Interviewer: What surface does this antibody Fv cover on its target, a DUF3006 domain-containing protein from Oscillospiraceae?

Designer: It covers several strands and their neighboring loops, where hydrophobic side chains lie among acidic and basic ones. Every structure and binding effect we discuss comes from prediction, not laboratory measurement.

Interviewer: The target sequence is: MPEHNGKAGFVMTMILDRFEGDYAVLEISDETGSVLYKNLPADWLPEDAAEGDVLVKAEGRYAIDSYETEKRRAAAAEKLRAVQGEA

The starting antibody is: VH: EVQLQQSGAELARPGASVKLSCKASGYTFTKHAMQWVKQRPGQGLEWIGAITPRSGNARYIQNFKGKATLTADKSSSTAYMQLSSLASEDSAVYYCARSSDDNYTEGLAYWGQGTSVTVSS VL: DIVMTQSPASLSMAIGEKVTIRCITSTDLLLDVNWYQQKPGEPPKLLISEAYTRAPGVPSRFSSSGYGTDFVFTIENMLSEDVADYYCLQTVQIPYTFGGGTKLEIK

Modelled complex:
């Protein structure tokens, strides 16, 4: 079990993994890369949310983190290019 | 400050329906789901369902499908729960609640004062 | 649906004693367990969110720990004002589900 030293807040990364019916499945990961999945109603997300978007919950609402989303997608594209075309 | 003001006590006969209200203030009503919780006298808490005011869509735990109907009126910032075909097991206090503003938590931080429903034969 | 098995159902403790309440879940919850206190005639009050984080104004004698399926809520040095019912709640998926509750009384 992870040890918690009483400090408020720790960083969790939320990614919209997929939609299943009228529910969204979020991939939640911690700083170590451990991953679990969370379900919530799709209409709790912004209407323009898409699979692969990085989400944040701020002021009690889910929102798309456009900066982190683009950063994540750019990193994934770089990694794929390196594997496919590294020759 | 977030406040949830619920309607007053209801006394009903078996087979009747009642409609409970939960008026929200201190936040943008359409930006947060409203959740409902049942508590029978001397017993524990039971989650009923949630409504998304922006869309009007509601979700329910299986036991309350067909029993409870959740609606929301955006113009009055009020959520409603109708209970149909009332029976003695529906006698309870009913709460509306909203999730915390804290990041990464869905904990229900804001609660109405509760509405007592008594079903008497 | 996720089953939350809370124990004990009731507990009598003396002032100053340590209170321990457990919730065991049917599914791995990571940190998505929340703890509530409810005094007679009042709505529930959120004490701890996400297994570890005390809500604003909650005294440090209240704590919780756990990860996955086994969660523990603790009151160090019980006070008379801690007489209440206590509940865990999972918020991993809808439908949300509460534990059965623990009635805490003074011995």
């Amino acid at each position: 079990m992870p040890e918690h030293n009483g400090k408020a807040g720790f960083v969790m990364t939320m990614i919209l993994d997929r939609f299943e019916g009228d529910y969204a499945v979020l991939e939640i990961s911690d700083e170590t890369g451990s991953v679990l999945y969370k379900n919530l109603p799709a209409d709790w997300l912004p209407e323009d949310a898409a699979e692969g978007d990085v989400l944040v919950k701020a002021e009690g609402r889910y929102a798309i983190d456009s900066y982190e989303t683009e950063k994540r997608r750019a990193a994934a594209a770089e990694k794929l290019r390196a594997v496919q075309g590294e020759a | 400050e977030v406040q949830l003001q619920q309607s007053g006590a209801e006394l009903a006969r078996p087979g009747a329906s009642v409609k409970l209200s939960c008026k929200a203030s201190g936040y943008t009503f359409t930006k947060h789901a409203m959740q409902w919780v049942k508590q029978r006298p001397g017993q524990g808490l039971e989650w009923i369902g949630a409504i998304t005011p922006r869309s009007g869509n509601a979700r329910y735990i299986q036991n309350f499908k067909g029993k409870a109907t959740l609606t929301a009126d955006k113009s009055s910032s009020t959520a409603y729960m109708q209970l149909s075909s009332l029976a003695s097991e529906d006698s309870a206090v009913y709460y509306c609640a909203r999730s915390s503003d804290d990041n990464y938590t869905e904990g229900l931080a804001y609660w109405g004062q509760g509405t007592s429903v008594t079903v008497s034969s | 649906d996720i089953v939350m098995t809370q124990s004990p159902a009731s507990l009598s403790m003396a002032i100053g004693e340590k209170v321990t309440i457990r919730c065991i879940t049917s599914t791995d919850l990571l940190l998505d367990v929340n703890w509530y206190q409810q005094k007679p005639g009042e709505p529930p009050k959120l004490l701890i969110s996400e297994a570890y984080t005390r809500a604003p104004g909650v005294p440090s004698r209240f704590s919780s720990s756990g990860y996955g399926t086994d969660f523990v809520f603790t009151i160090e040095n019980m006070l008379s004002e801690d007489v209440a019912d206590y509940y865990c709640l999972q918020t991993v998926q809808i439908p949300y589900t509460f534990g059965g509750g623990t009635k805490l009384e003074i011995k």

Numbering is sequential along each chain. Antibody residues are marked heavy or light, and all others are the target's.

What do the swaps heavy N103D, in CDR-H3, and light V92I, in CDR-L3, do?

Designer: Heavy N103 grazes K57, A58 and E59, while light V92 rests on K38 and pairs backbones with N39. Computed binding hardly moves, so the starting design remains the current lead. Heavy D103 hydrogen-bonds to the E59 backbone and light I92 repeats valine's contacts, but losses elsewhere may cancel any benefit.

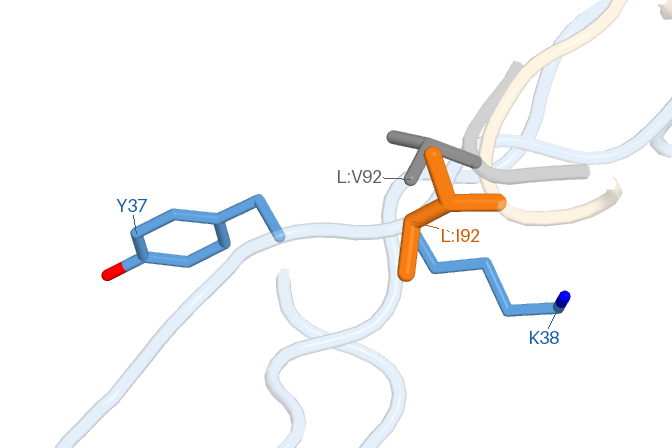
Light V92I near Y37 and K38, with the old side chain gray, the new one orange and target residues blue. Here and below, any dashes link polar atoms that lie close in one sampled model; some don't hold up in repeat predictions, and the text doesn't count them.

Interviewer: What about heavy E106D with light V92L?

Designer: Heavy E106, in CDR-H3, forms a salt bridge with K57 and a hydrogen bond with Y62; light V92 lies against K38. Computed binding goes up, and this pair becomes the current lead. Heavy D106 bridges both K38 and K57, and light L92 reaches L36. The shorter acid may fit better between the lysines, though either swap could be responsible.

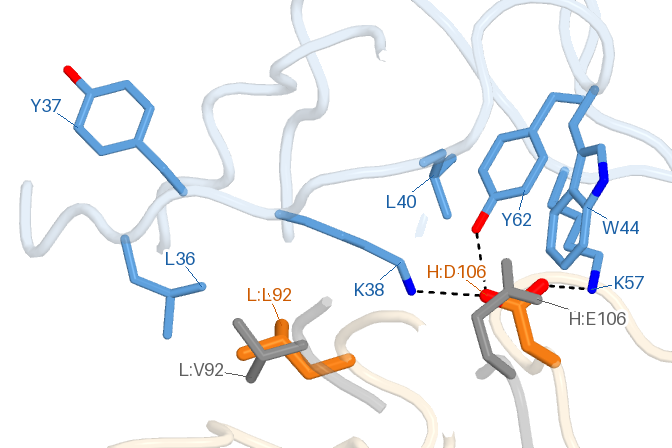
Heavy E106D and light V92L among L36, K38, K57 and Y62.

Interviewer: And heavy D101Q?

Designer: That CDR-H3 aspartate only brushes E59 and G60. The prediction is essentially unchanged, and the swap is left behind. Heavy Q101 finds no lasting contact, and the antibody shifts, apparently trading contacts at R61 for others at D22 and D43.

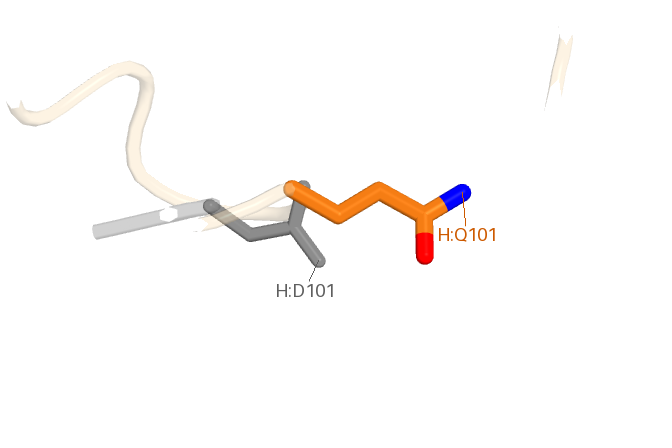
Heavy D101Q, with the old binder laid onto the new pose and no target residue close enough to draw.

Interviewer: How does heavy Y104G fare with light Y96W?

Designer: Heavy Y104 leans on the target's H4, and light Y96, in CDR-L3, on W44. The result is a predicted gain, and both carry forward. Heavy G104 pairs backbones with K57, which heavy S99 now also hydrogen-bonds, while light W96 stays against W44. Glycine may let the loop settle closer, and tryptophan offers a broader ring, but their shares are unknown.

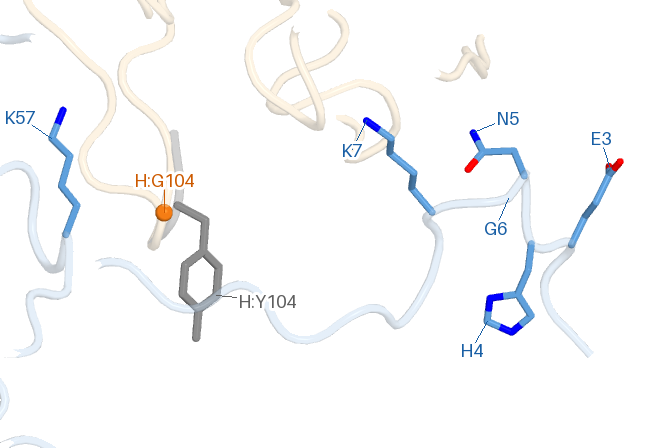
Heavy Y104G with the target's H4, K7 and K57.

Interviewer: What happens with heavy K31L and heavy T52M?

Designer: Heavy K31, in CDR-H1, lies against R61 despite their like charges. Heavy T52, in CDR-H2, hydrogen-bonds to D43 and W44. The modelled interaction gets much weaker, so both are dropped. Heavy L31 scarcely reaches W44, and heavy M52 touches D22, P41 and D43 without those hydrogen bonds. Losing a hydroxyl beside an acid is a plausible cost.

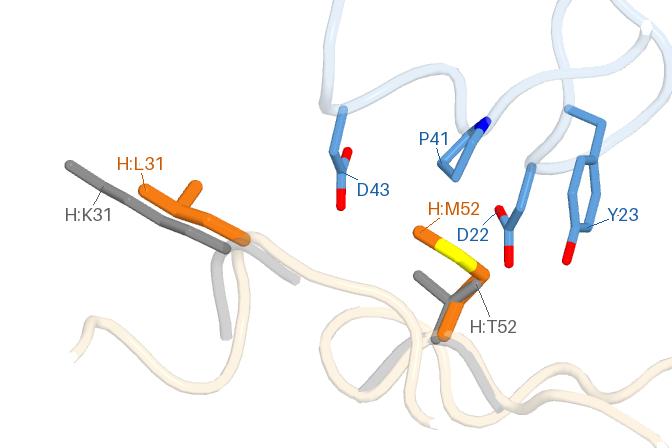
Heavy T52M and heavy K31L with D22, P41 and D43, the old binder laid onto the new pose.

Interviewer: Suppose we make light L92I and light I94L, both in CDR-L3?

Designer: Light L92 contacts K38, light I94 contacts Y23 and P41, and both hydrogen-bond to N39 through their backbones. The calculation strongly disfavors the pair, and the current lead stands. Both new residues keep those contacts, so the size of the loss is hard to explain, although heavy S99 does lose its bond to K57.

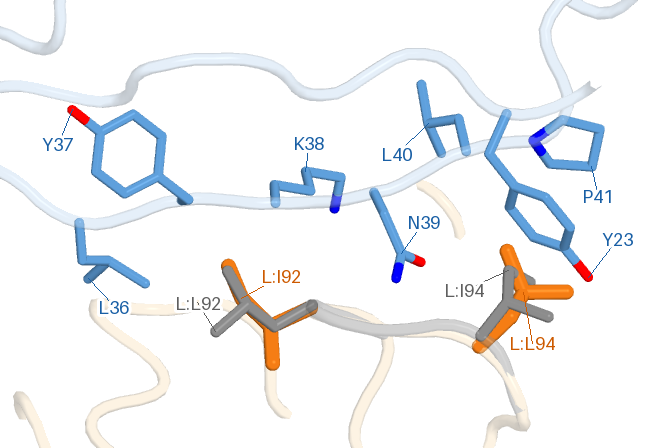
Light I94L and light L92I beside Y23, K38, N39 and P41.

Interviewer: What comes of heavy D101L with heavy G104E?

Designer: In the current lead, heavy D101 pairs backbones with E59, and heavy G104 with K57. A large predicted loss rules this round out. Heavy L101 moves to W44, heavy E104 still bonds to K57, and the antibody shifts, losing contacts at G60 and R61. The loop may accommodate these side chains poorly.

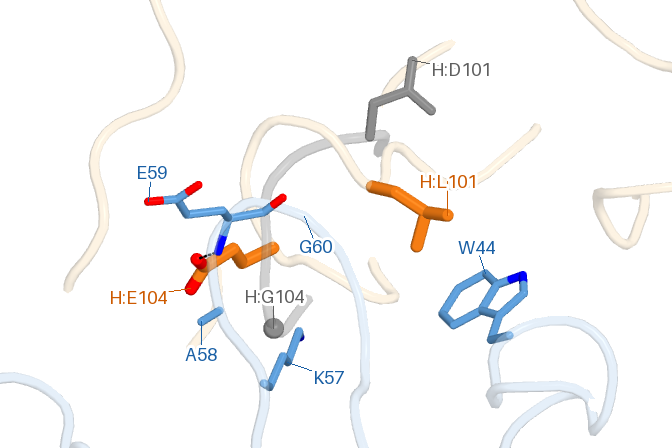
Heavy D101L and heavy G104E with W44, K57 and E59, the old binder laid onto the new pose.

Interviewer: How about heavy K31T with light L30Y?

Designer: Heavy K31 sits against R61, and light L30, in CDR-L1, covers M12, I28 and L36. Computed binding stays about level, so neither is kept. Heavy T31 still touches R61. Light Y30 spreads onto D30, S34 and V35 and adds hydrogen bonds, but losses at K57 and E59 may offset that.

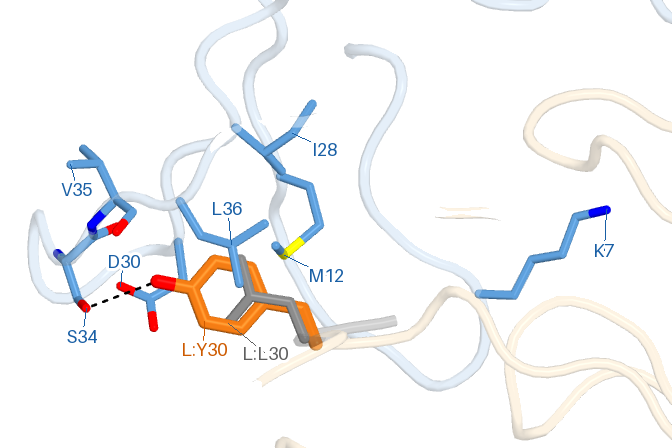
Light L30Y among M12, I28, D30, S34, V35 and L36.

Interviewer: And heavy R59F together with light I94L?

Designer: Heavy R59, in CDR-H2, makes salt bridges with D22 and D43, and light I94 sits on Y23 and P41. The calculation sees little difference, leaving the current lead in place. Heavy F59 touches only Y23, while light L94 adds L40. Perhaps those bridges contribute little, or hydrophobic contact makes up for them.

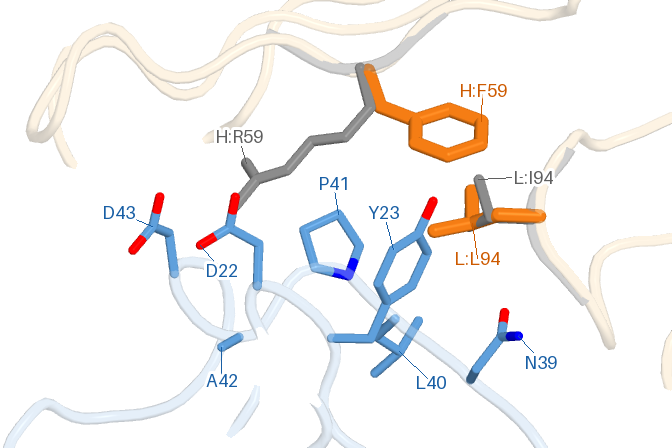
Light I94L and heavy R59F near D22, Y23, L40, P41 and D43.

Interviewer: What does heavy D101T do alone?

Designer: The aspartate rests on E59 and pairs with its backbone. Computed binding goes down, so aspartate stays. Heavy T101 still touches E59, but that pairing disappears, as do the bonds from heavy S99 and heavy T105 to K57. Threonine's branching close to the backbone may distort the loop.

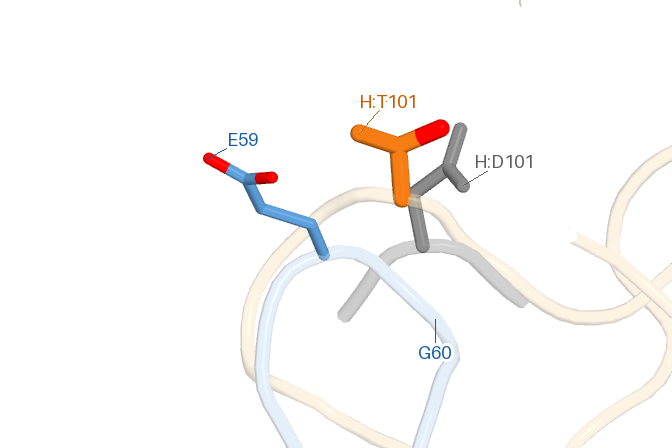
Heavy D101T beside E59 and G60.

Interviewer: And light L30F?

Designer: The leucine lies across M12, I28 and L36. The modelled interaction gets stronger, and the swap joins the current lead. Light F30 keeps those partners and adds S29, D30, S34 and V35, so a broad, nonpolar ring probably suits this patch. Tyrosine covers similar ground without a predicted gain, but either its hydroxyl or the accompanying swap could account for that.

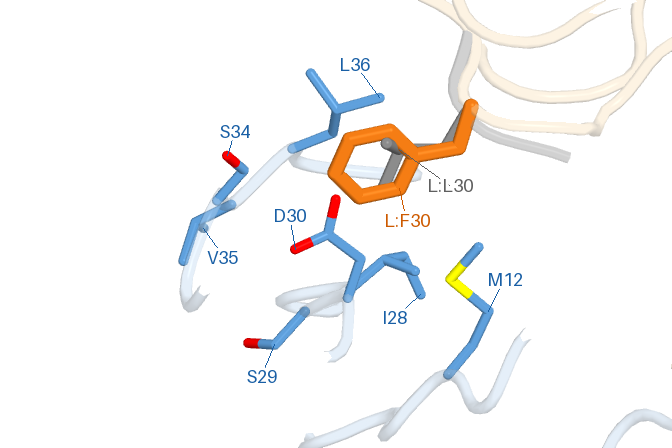
Light L30F with M12, I28, S29, D30, S34, V35 and L36.

Interviewer: Where does heavy T52I take us?

Designer: The threonine hydrogen-bonds to D43 and W44. Isoleucine is disfavored by the calculation and is not adopted. It lies against D22, Y23 and P41, and the antibody shifts away from its R61 contact. Like methionine, it lacks a hydroxyl, which suggests this site prefers a small polar residue.

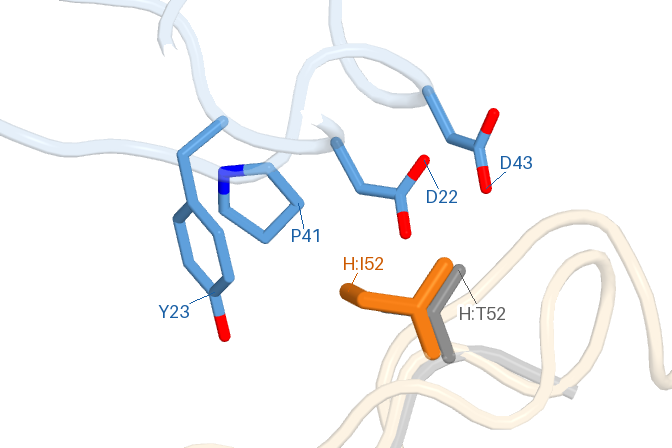
Heavy T52I with D22, Y23, P41 and D43, the old binder laid onto the new pose.

Interviewer: What about light L29I with light I94L?

Designer: Light L29, in CDR-L1, just skims L36. Light I94 now touches Y23, L40 and P41 and bonds to N39. Together the swaps bring a predicted loss and are set aside. Light I29 remains peripheral, while light L94 loses L40 and N39. That may be the cost, though this leucine keeps the N39 bond in other pairings and is never tested alone.

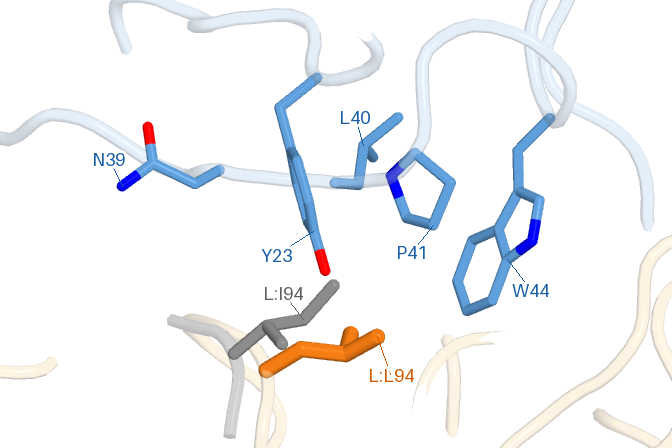
Light I94L near Y23, N39, L40 and P41.

Interviewer: How does heavy T105G turn out?

Designer: This CDR-H3 threonine bonds to K57 through its backbone. Computed binding holds roughly steady, and the current lead is retained. Glycine makes the same bond, so the side chain probably matters little.

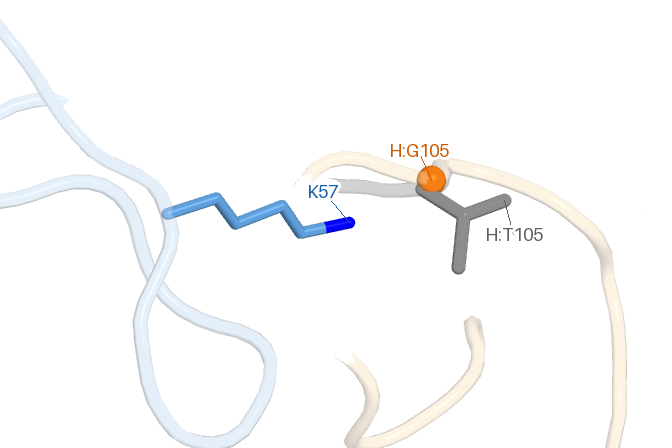
Heavy T105G beside K57.

Interviewer: And heavy R54S with light I94Y?

Designer: Heavy R54, in CDR-H2, hydrogen-bonds to the D43 backbone, and light I94 nestles against Y23, L40 and P41. Computed binding goes down sharply, and both swaps are discarded. Heavy S54 has no stable partner, light Y94 touches only N39 and L40, and the antibody shifts. Serine may be too short, tyrosine too bulky, or both.

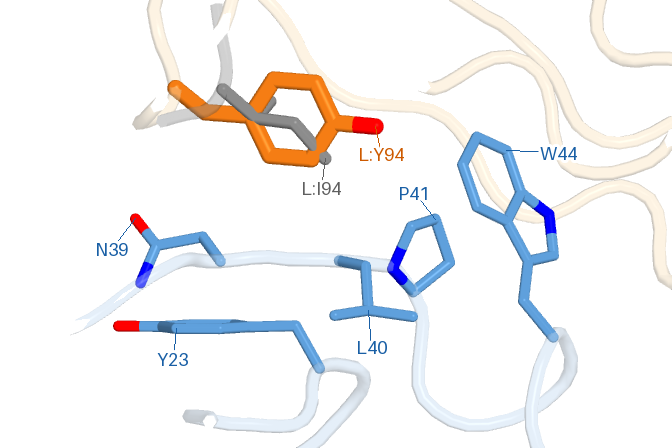
Light I94Y with Y23, N39, L40, P41 and W44.

Interviewer: What follows from heavy S99F?

Designer: That CDR-H3 serine hydrogen-bonds to K57. The modelled interaction weakens, so serine remains. Heavy F99 meets W44 instead, and the antibody shifts, losing contacts at G60 and R61. The ring cannot replace the hydrogen bond and probably crowds the site.

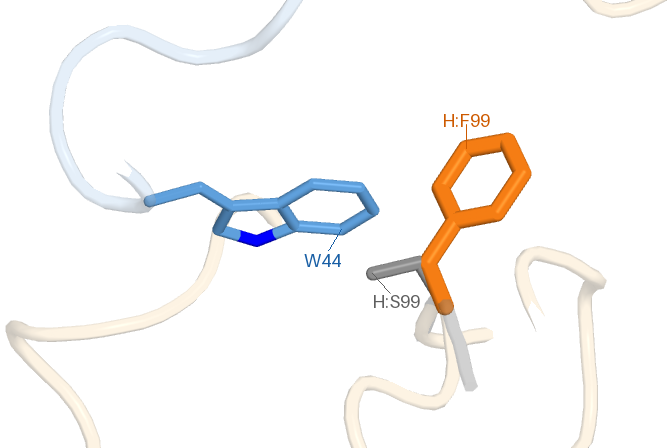
Heavy S99F beside W44, with the old binder laid onto the new pose.

Interviewer: Which design comes out best overall?

Designer: The one carrying heavy Y104G and E106D with light L30F, V92L and Y96W. Its computed binding is far stronger than at the start, and its interface is confidently predicted.

Its sequence is: VH: EVQLQQSGAELARPGASVKLSCKASGYTFTKHAMQWVKQRPGQGLEWIGAITPRSGNARYIQNFKGKATLTADKSSSTAYMQLSSLASEDSAVYYCARSSDDNGTDGLAYWGQGTSVTVSS VL: DIVMTQSPASLSMAIGEKVTIRCITSTDLFLDVNWYQQKPGEPPKLLISEAYTRAPGVPSRFSSSGYGTDFVFTIENMLSEDVADYYCLQTLQIPWTFGGGTKLEIK

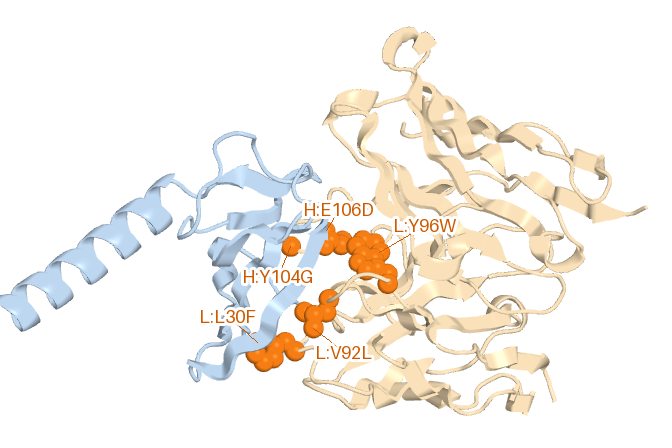
The final complex, with the target pale blue, the binder pale orange and side chains that differ from the start as orange spheres.

Interviewer: So what does this target want from a binder?

Designer: The predictions favor hydrophobic light-chain contacts alongside polar heavy-chain ones. The clearest preference is phenylalanine at light 30, over M12, I28 and L36. The best design also places light L92 on L36 and K38, light I94 on Y23 and P41, and light W96 on W44, though none is tested in isolation.

On the heavy chain, the predictions favor a short acid at 106 between K38 and K57, small hydroxyl side chains at 52 and 99 for D43 and K57, and glycine at 104, with the gains at 104 and 106 coming from paired swaps. They argue against larger hydrophobic residues at heavy 52 and 99, threonine at heavy 101, and, less certainly, tyrosine at light 94.